# Side-chain edits in a nanobody designed against phosphoribosyl-ATP pyrophosphatase

The binder covered a largely helical surface of phosphoribosyl-ATP pyrophosphatase from *Alkalilimnicola ehrlichii*, made up of the N-terminal helix, the loop and helix that follow it, and part of a later helix. All structures and binding outcomes described here were computed by structure prediction, and none was measured experimentally.

Target sequence: MSEQRDILKALAEVLEERRQADPATSYVAKLHHKGLDAILKKVGEEATEAVVAAKGGDRSQVIYETADLWFHSLIMLSACDAGPDDVLAELERRFGLSGIDEKAARNGQ

Starting nanobody: QVQLVESGGGLVQAGGSLRLSCAASGSFFRFIDGGWYRQAPGKQRELVAAILFGDEINYADSVKGRFTLSRDNAKNTVYLQMNSLKPEDTAVYYCNVNGLSTYWGQGTQVTVSS

Predicted starting complex, target first:
């Protein structure tokens, strides 16, 4: 259970480490070596694959193609000196409970 | 813990063929990159062939045209078909896969007699 909650963090760390690997033996290193445009092309392609999967209605295929999209999105974030925690922090800023609201809810019991 | 299981090594005469396979034991997982390396006694480990996420395959110059790398994603297995073997191909062959961790097999001996 805890391993599943940590998967994005673990993967982001691996993707960051592999930037410096040999492009001949590492896909991640190869994409970074090719540069940002190559990474962005993959993100666009995987986004299209996810859309096609959703139109097809196969739950397993939707999950599969969305995972490929997320994987390449993490590579894109790494290329921009960002990570999944930055995206989660932004989502929390938009939709999370405020410290005041959370405290009020606890005290209102 | 993922464990790599190599098979297919052995003794073969020059000009012969062997097929190496490398499969992850335990839970199924999708690895990012895979490949084979080899190390002869007293030499450094060298790349033989690598297969990347998008099925791009890179061969060492010394094996191009003689060795063929492939993968079976359903079985999470990497294969190395070695044809036209030479005494110079004698080495311990190591499977390598990259996922959330980097894994190495224990190695399988390939011996090519003249």
């Amino acid at each position: 259970m805890s391993e599943q909650r940590d998967i994005l963090k673990a993967l982001a760390e691996v993707l960051e480490e592999r930037r410096q690997a040999d492009p001949a033996t590492s896909y991640v290193a190869k994409l970074h070596h090719k540069g940002l445009d190559a990474i962005l092309k993959k993100v666009g392609e995987e986004a299209t694959e996810a859309v096609v999967a959703a139109k097809g209605g196969d739950r397993s295929q939707v999950i599969y193609e969305t995972a490929d999209l997320w994987f390449h999105s993490l590579i894109m974030l790494s290329a921009c000196d960002a990570g999944p925690d930055d995206v989660l922090a932004e989502l929390e800023r938009r939709f999370g409970l405020s410290g005041i609201d959370e405290k009020a809810a606890r005290n209102g019991q | 813990q993922v464990q790599l299981v190599e098979s297919g090594g052995g003794l073969v005469q020059a000009g012969g063929s062997l097929r190496l396979s490398c499969a992850a034991s335990g839970s199924f997982f999708r690895f990012i990159d895979g490949g084979w390396y080899r190390q002869a006694p007293g030499k450094q480990r060298e790349l033989v062939a690598a297969i990347l996420f998008g099925d791009e395959i890179n061969y060492a110059d010394s094996v191009k045209g003689r060795f063929t790398l492939s993968r079976d994603n359903a079985k999470n297995t990497v294969y190395l078909q070695m044809n036209s073997l030479k005494p110079e191909d004698t080495a311990v062959y190591y499977c390598n896969v990259n996922g959330l961790s980097t894994y190495w097999g224990q190695g399988t001996q390939v011996t090519v007699s003249s």

Numbering is sequential along each chain, and residues belong to the binder unless assigned to the target. Initially, CDR1 lay against target S26, Y27, Y64, D68 and F71. CDR2 covered target A24 to Y27, K30, F71 and H72, while CDR3 met target I7, L11 and R18. Each variant was built on and compared with the best design so far, termed the incumbent.

## 1. D33S/G54S/G99A

The sequence containing D33S/G54S/G99A was predicted to bind much more loosely. In CDR1, D33 had rested against target S26 and Y27 and hydrogen-bonded to the Y27 backbone. G54 in CDR2 had no stable contact, while the backbone of G99 in CDR3 had bonded to target R18. The variant could not be placed reliably on the target, and this comparison alone did not identify the edit responsible.

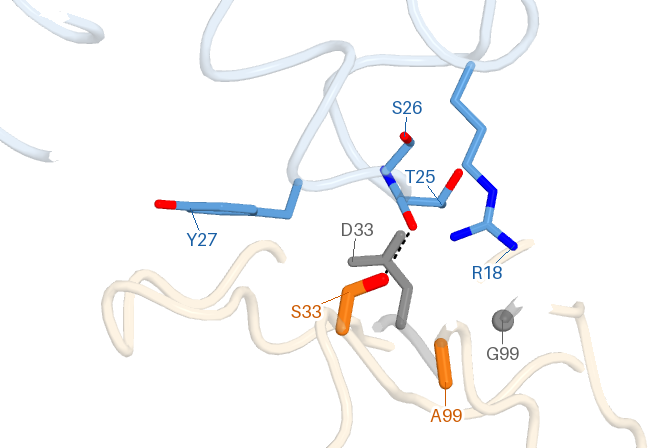
D33S and G99A are shown with old side chains in gray, new ones in orange and target R18, T25, S26 and Y27 in blue. Only one of the repeated predictions is pictured each time, with dashes for its possible hydrogen bonds; the text follows the consensus of the predictions, so the two can differ.

## 2. G99R/L100P

Relative to the incumbent, G99R/L100P probably bound far worse. R99 lost the backbone hydrogen bond to target R18, although P100 formed one. Proline also exchanged the leucine's contact with target I7 for V14, retaining L11. Either a stiffened CDR3 or a positive charge near the target arginine may have been costly.

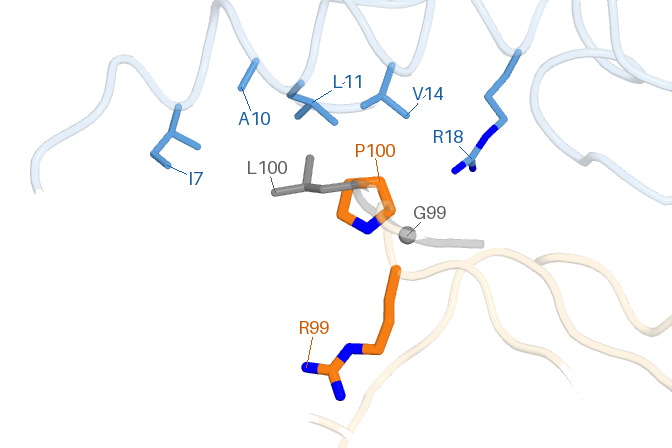
G99R and L100P are shown with target I7, A10, L11, V14 and R18.

## 3. D33S

Once D33S was introduced alone, the predicted interaction weakened sharply. Again no dependable binding geometry emerged, so this edit sufficed to reproduce the first result. A carboxylate is well suited to accepting a backbone hydrogen bond, and the shorter, neutral serine presumably could not anchor the binder at target Y27 in the same way.

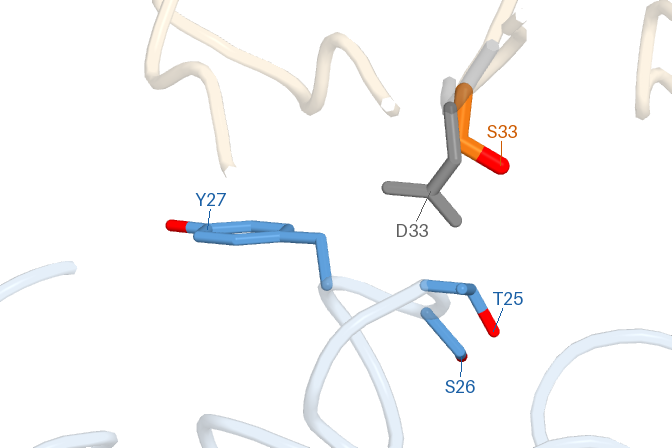
D33S is shown with target T25, S26 and Y27.

## 4. S101G

The S101G variant's modelled grip was about as tight as before. S101 in CDR3 had only grazed target R18, whereas glycine formed a backbone hydrogen bond to it. Meanwhile, R30 in CDR1 lost its bond to target Y64. The changes may have offset one another, and the starting design remained the incumbent.

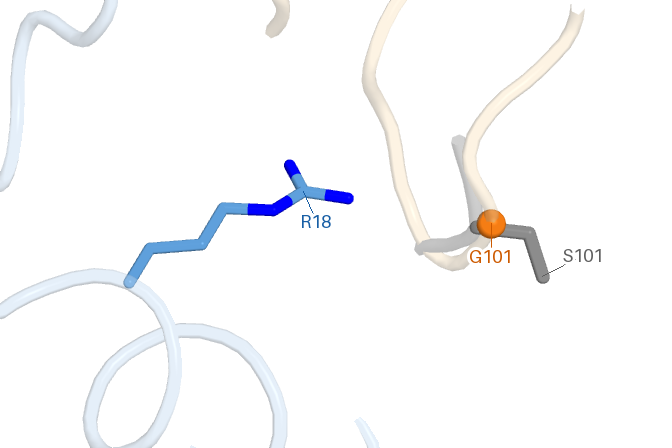
S101G is shown with target R18.

## 5. N98Q/G99A

N98Q/G99A was a predicted gain for binding and became the incumbent. In CDR3, N98 had simply lain against target R18. The longer glutamine added a hydrogen bond to that contact, and A99 preserved the glycine's backbone bond. Greater reach and a less flexible loop were both plausible explanations, but the two edits were not separated.

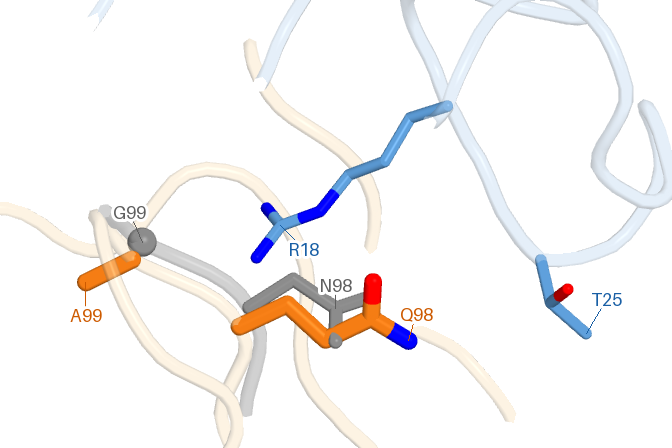
N98Q and G99A are shown with target R18 and T25.

## 6. L100K

L100K greatly weakened computed binding. Leucine had nestled against target I7 and L11, but lysine left these residues and merely brushed V14 and R18. F53 in CDR2 also lost contact with target F71. A charged side chain appeared to be a poor match for the hydrophobic face of the N-terminal helix.

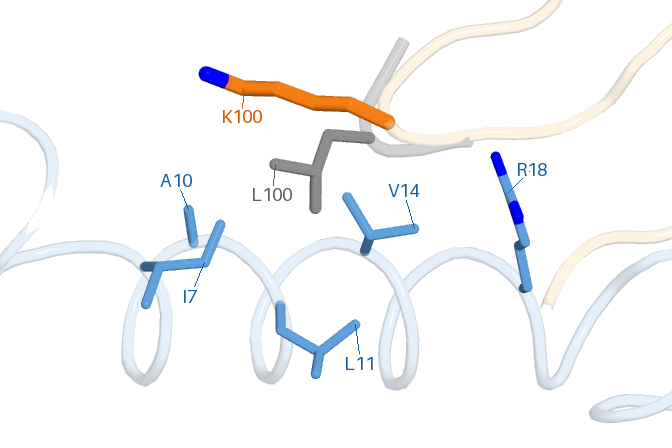
L100K is shown with target I7, A10, L11, V14 and R18.

## 7. L52I/L100F

The sequence carrying L52I/L100F was expected to bind far more loosely. L52 in CDR2 had spanned target T25, S26, Y27 and K30, and isoleucine, which branches nearer the backbone, lost Y27. F100 retained target I7 and L11 and added A10, while R30 settled against target Y64. Preserving hydrophobic character was thus insufficient, although the shape mismatch could have lain at either edited position.

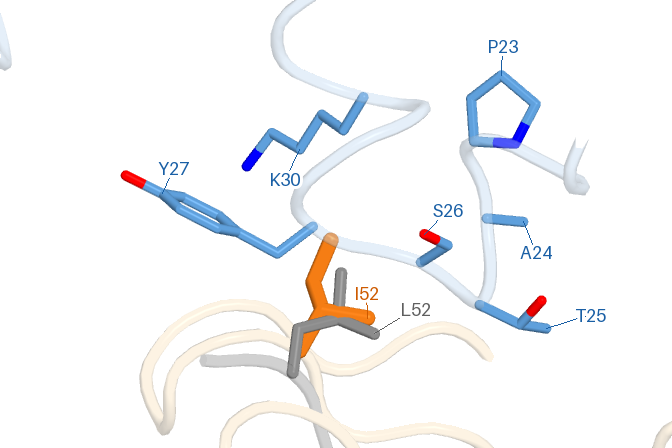
L52I is shown with target P23, A24, T25, S26, Y27 and K30.

## 8. A99L/L100R

Compared with the incumbent, A99L/L100R probably bound much worse. L99 kept the backbone bond to target R18, but R100 replaced the leucine's packing with glancing contacts at target I7, A10 and R18. The resemblance to L100K suggested that charge at position 100 was again unfavorable, without excluding a cost from A99L.

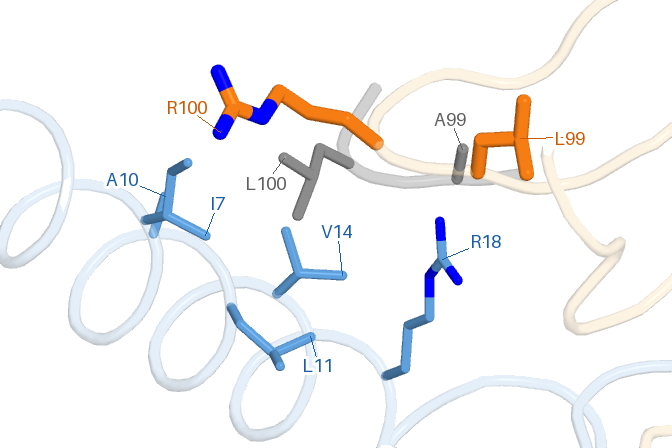
A99L and L100R are shown with target I7, A10, L11, V14 and R18.

## 9. F53R

With F53R introduced, the modelled interaction strengthened, and this variant became the incumbent. Phenylalanine had contacted target Y27, F71 and H72. Arginine gave up H72 but still lay against the other rings and formed a salt bridge with target D68. Its long chain and flat, charged tip seemed to suit a site where aromatic residues border an acid. Elsewhere, F31 gained contact with target Y64, the Q98 backbone bonded to target R18, and I32 lost target F71.

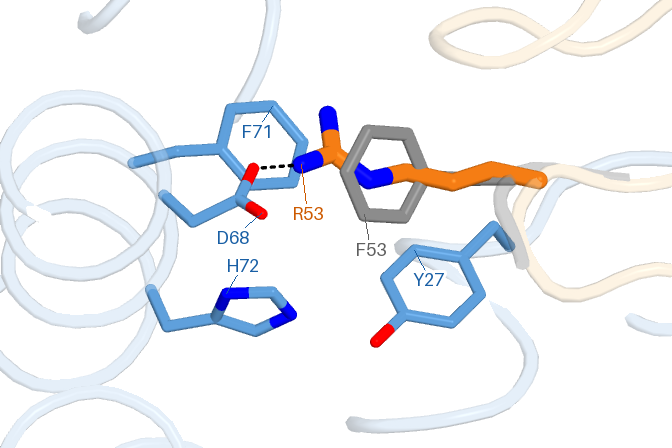
F53R is shown with target Y27, D68, F71 and H72.

## 10. F29L/G34S/S101R

The F29L/G34S/S101R variant's predicted grip was tighter than before, and all three edits were carried forward. CDR1 positions 29 and 34 had no persistent target contact before or after, and R101, like the serine, only skimmed target R18. The contacts did not explain the improvement.

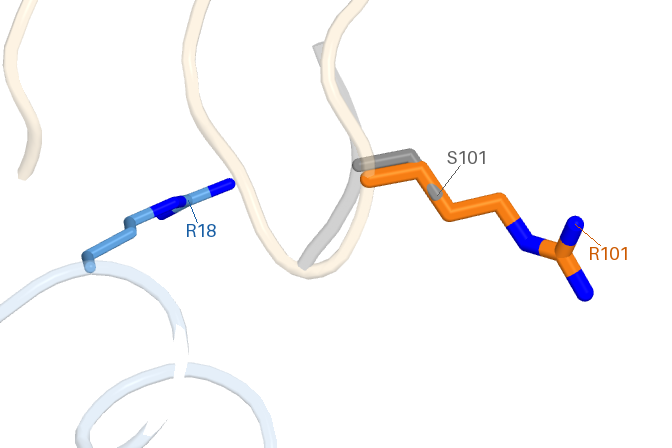
S101R is shown with target R18.

## 11. E56D/A99I

E56D/A99I amounted to a large loss in predicted binding. In CDR2, the shorter D56 kept the salt bridge to target K30 but no longer packed against it. I99 maintained its backbone bond to target R18, yet Q98 lost its own, and L100 shifted from target I7 to V14. The bulkier isoleucine may have displaced CDR3, though the shortened acid could also have contributed.

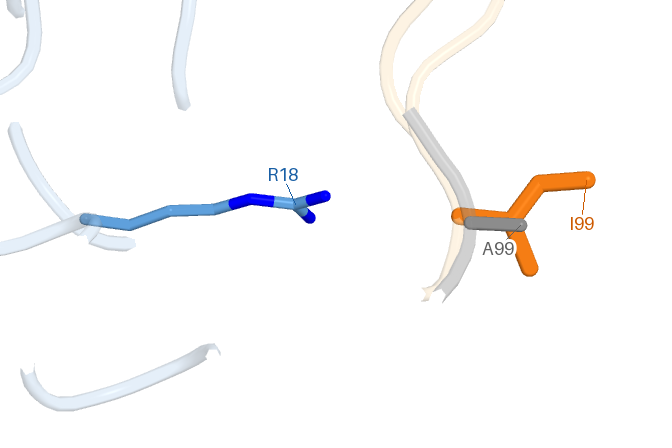
A99I is shown with target R18.

## 12. N58R/L100P/T102S

N58R/L100P/T102S weakened modelled binding substantially. In CDR2, R58 touched target A24 without the asparagine's hydrogen bond to its backbone. P100 left target I7 and L11 for V14 and a backbone bond to R18, while Q98 and A99 lost their backbone bonds to that arginine. S102 shed the threonine's marginal contact with it. Proline plausibly distorted CDR3, but its effect was not isolated.

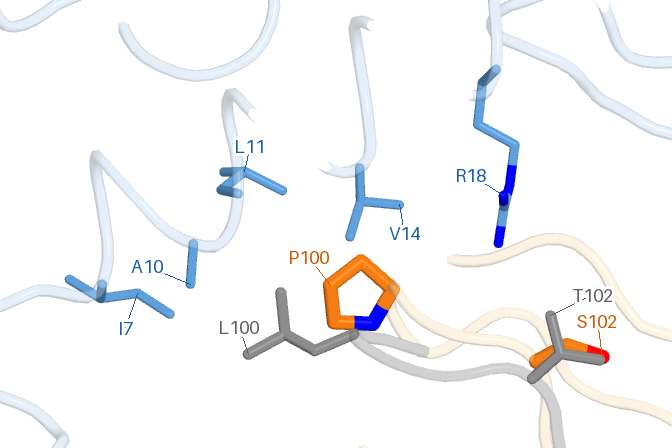
L100P and T102S are shown with target I7, A10, L11, V14 and R18.

## 13. L52V/R53H/Q98Y

The sequence containing L52V/R53H/Q98Y was predicted to bind considerably more loosely. The smaller V52 retained target T25 and Y27 but lost S26 and K30. H53 kept only target Y27, forfeiting F71 and the D68 salt bridge. Y98 preserved the backbone bond to target R18 and also lay against it. Reduced reach in CDR2 was the likeliest, though unconfirmed, explanation.

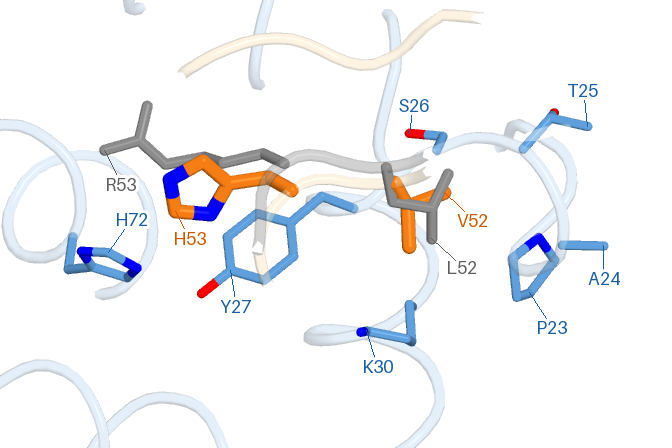
L52V and R53H are shown with target P23, A24, T25, S26, Y27, K30 and H72.

## 14. R30K

Relative to the incumbent, R30K probably bound about equally well, and it was not retained. R30 had by then only a slight contact with target Y64, whereas lysine hydrogen-bonded to it. Such a bond may have been worth little because water competes for the same polar groups.

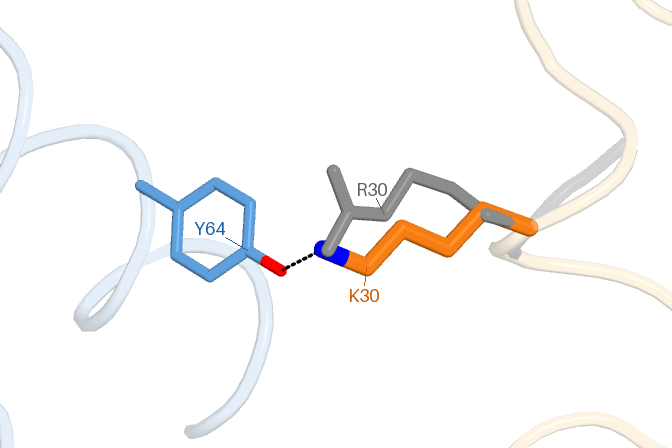
R30K is shown with target Y64.

## 15. T102S

After T102S was introduced, the computed interaction persisted essentially unaltered, and the incumbent stayed. Removing the threonine's methyl group ended a faint contact with target R18. This CDR3 position appeared peripheral, making T102S an unlikely cause of the loss in variant 12.

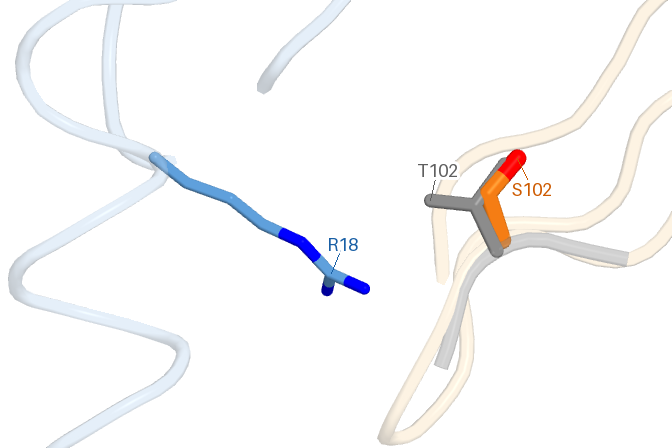
T102S is shown with target R18.

## 16. F31Y/N58D/Q98V

The F31Y/N58D/Q98V variant's expected grip was much looser than before. Y31 made only passing contact with target Y64 and D68, where phenylalanine had packed against Y64. D58 and V98 still touched target A24 and R18, respectively, but neither kept its hydrogen bond. Unlike asparagine, aspartate cannot normally donate such a bond. A new salt bridge between E56 and target K34 evidently did not compensate for the combined losses.

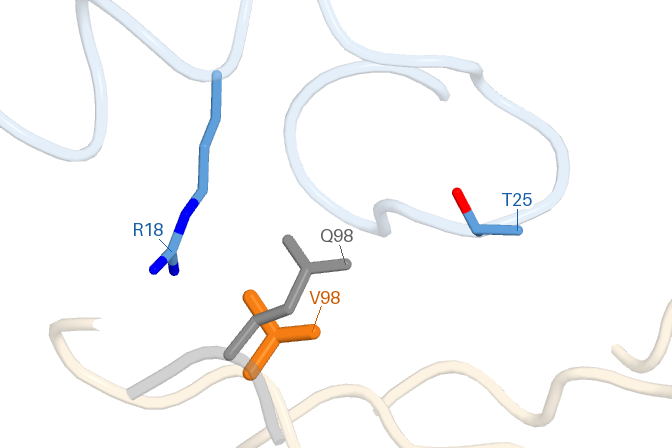
Q98V is shown with target R18 and T25.

## The final design and the target's preferences

The best design was variant 10, which carried F29L, G34S, F53R, N98Q, G99A and S101R. It was predicted to bind far better than the starting nanobody, and its interface was modelled with confidence.

Final nanobody: QVQLVESGGGLVQAGGSLRLSCAASGSFLRFIDSGWYRQAPGKQRELVAAILRGDEINYADSVKGRFTLSRDNAKNTVYLQMNSLKPEDTAVYYCNVQALRTYWGQGTQVTVSS

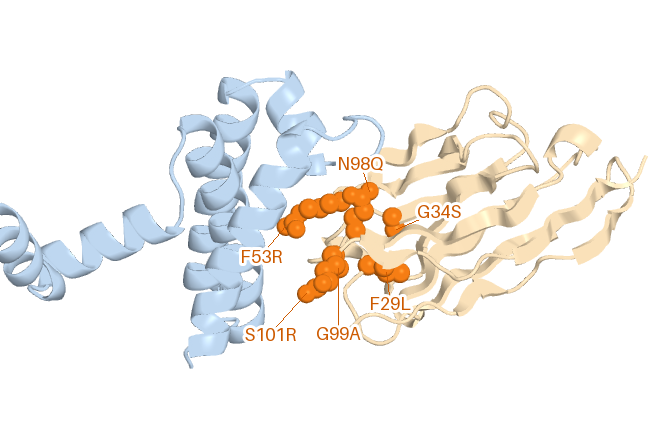
The final complex is shown with the target in pale blue, the binder in pale orange and side chains differing from the start as orange spheres.

Single edits gave the firmest guidance. The predictions favored aspartate at position 33 against the target Y27 backbone, leucine at 100 on the hydrophobic target residues I7 and L11, and arginine at 53 linking target Y27 and F71 with D68.

Combined edits more tentatively supported L52 across target T25 to Y27 and K30, glutamate at 56 beside target K30, a hydrogen-bond donor such as N58 at target A24, and F31 against target Y64. Glutamine at 98 with a small alanine at 99 suited target R18. Framework L47 and CDR2 A50 also contacted target T25 but were never varied, while positions 30, 101 and 102 tolerated the substitutions tried.

The predictions argued most clearly against serine at 33 and positive charge at 100. Proline or phenylalanine at 100, bulky residues at 99 and β-branched residues at 52 were also suspect, although they were only tested alongside other edits.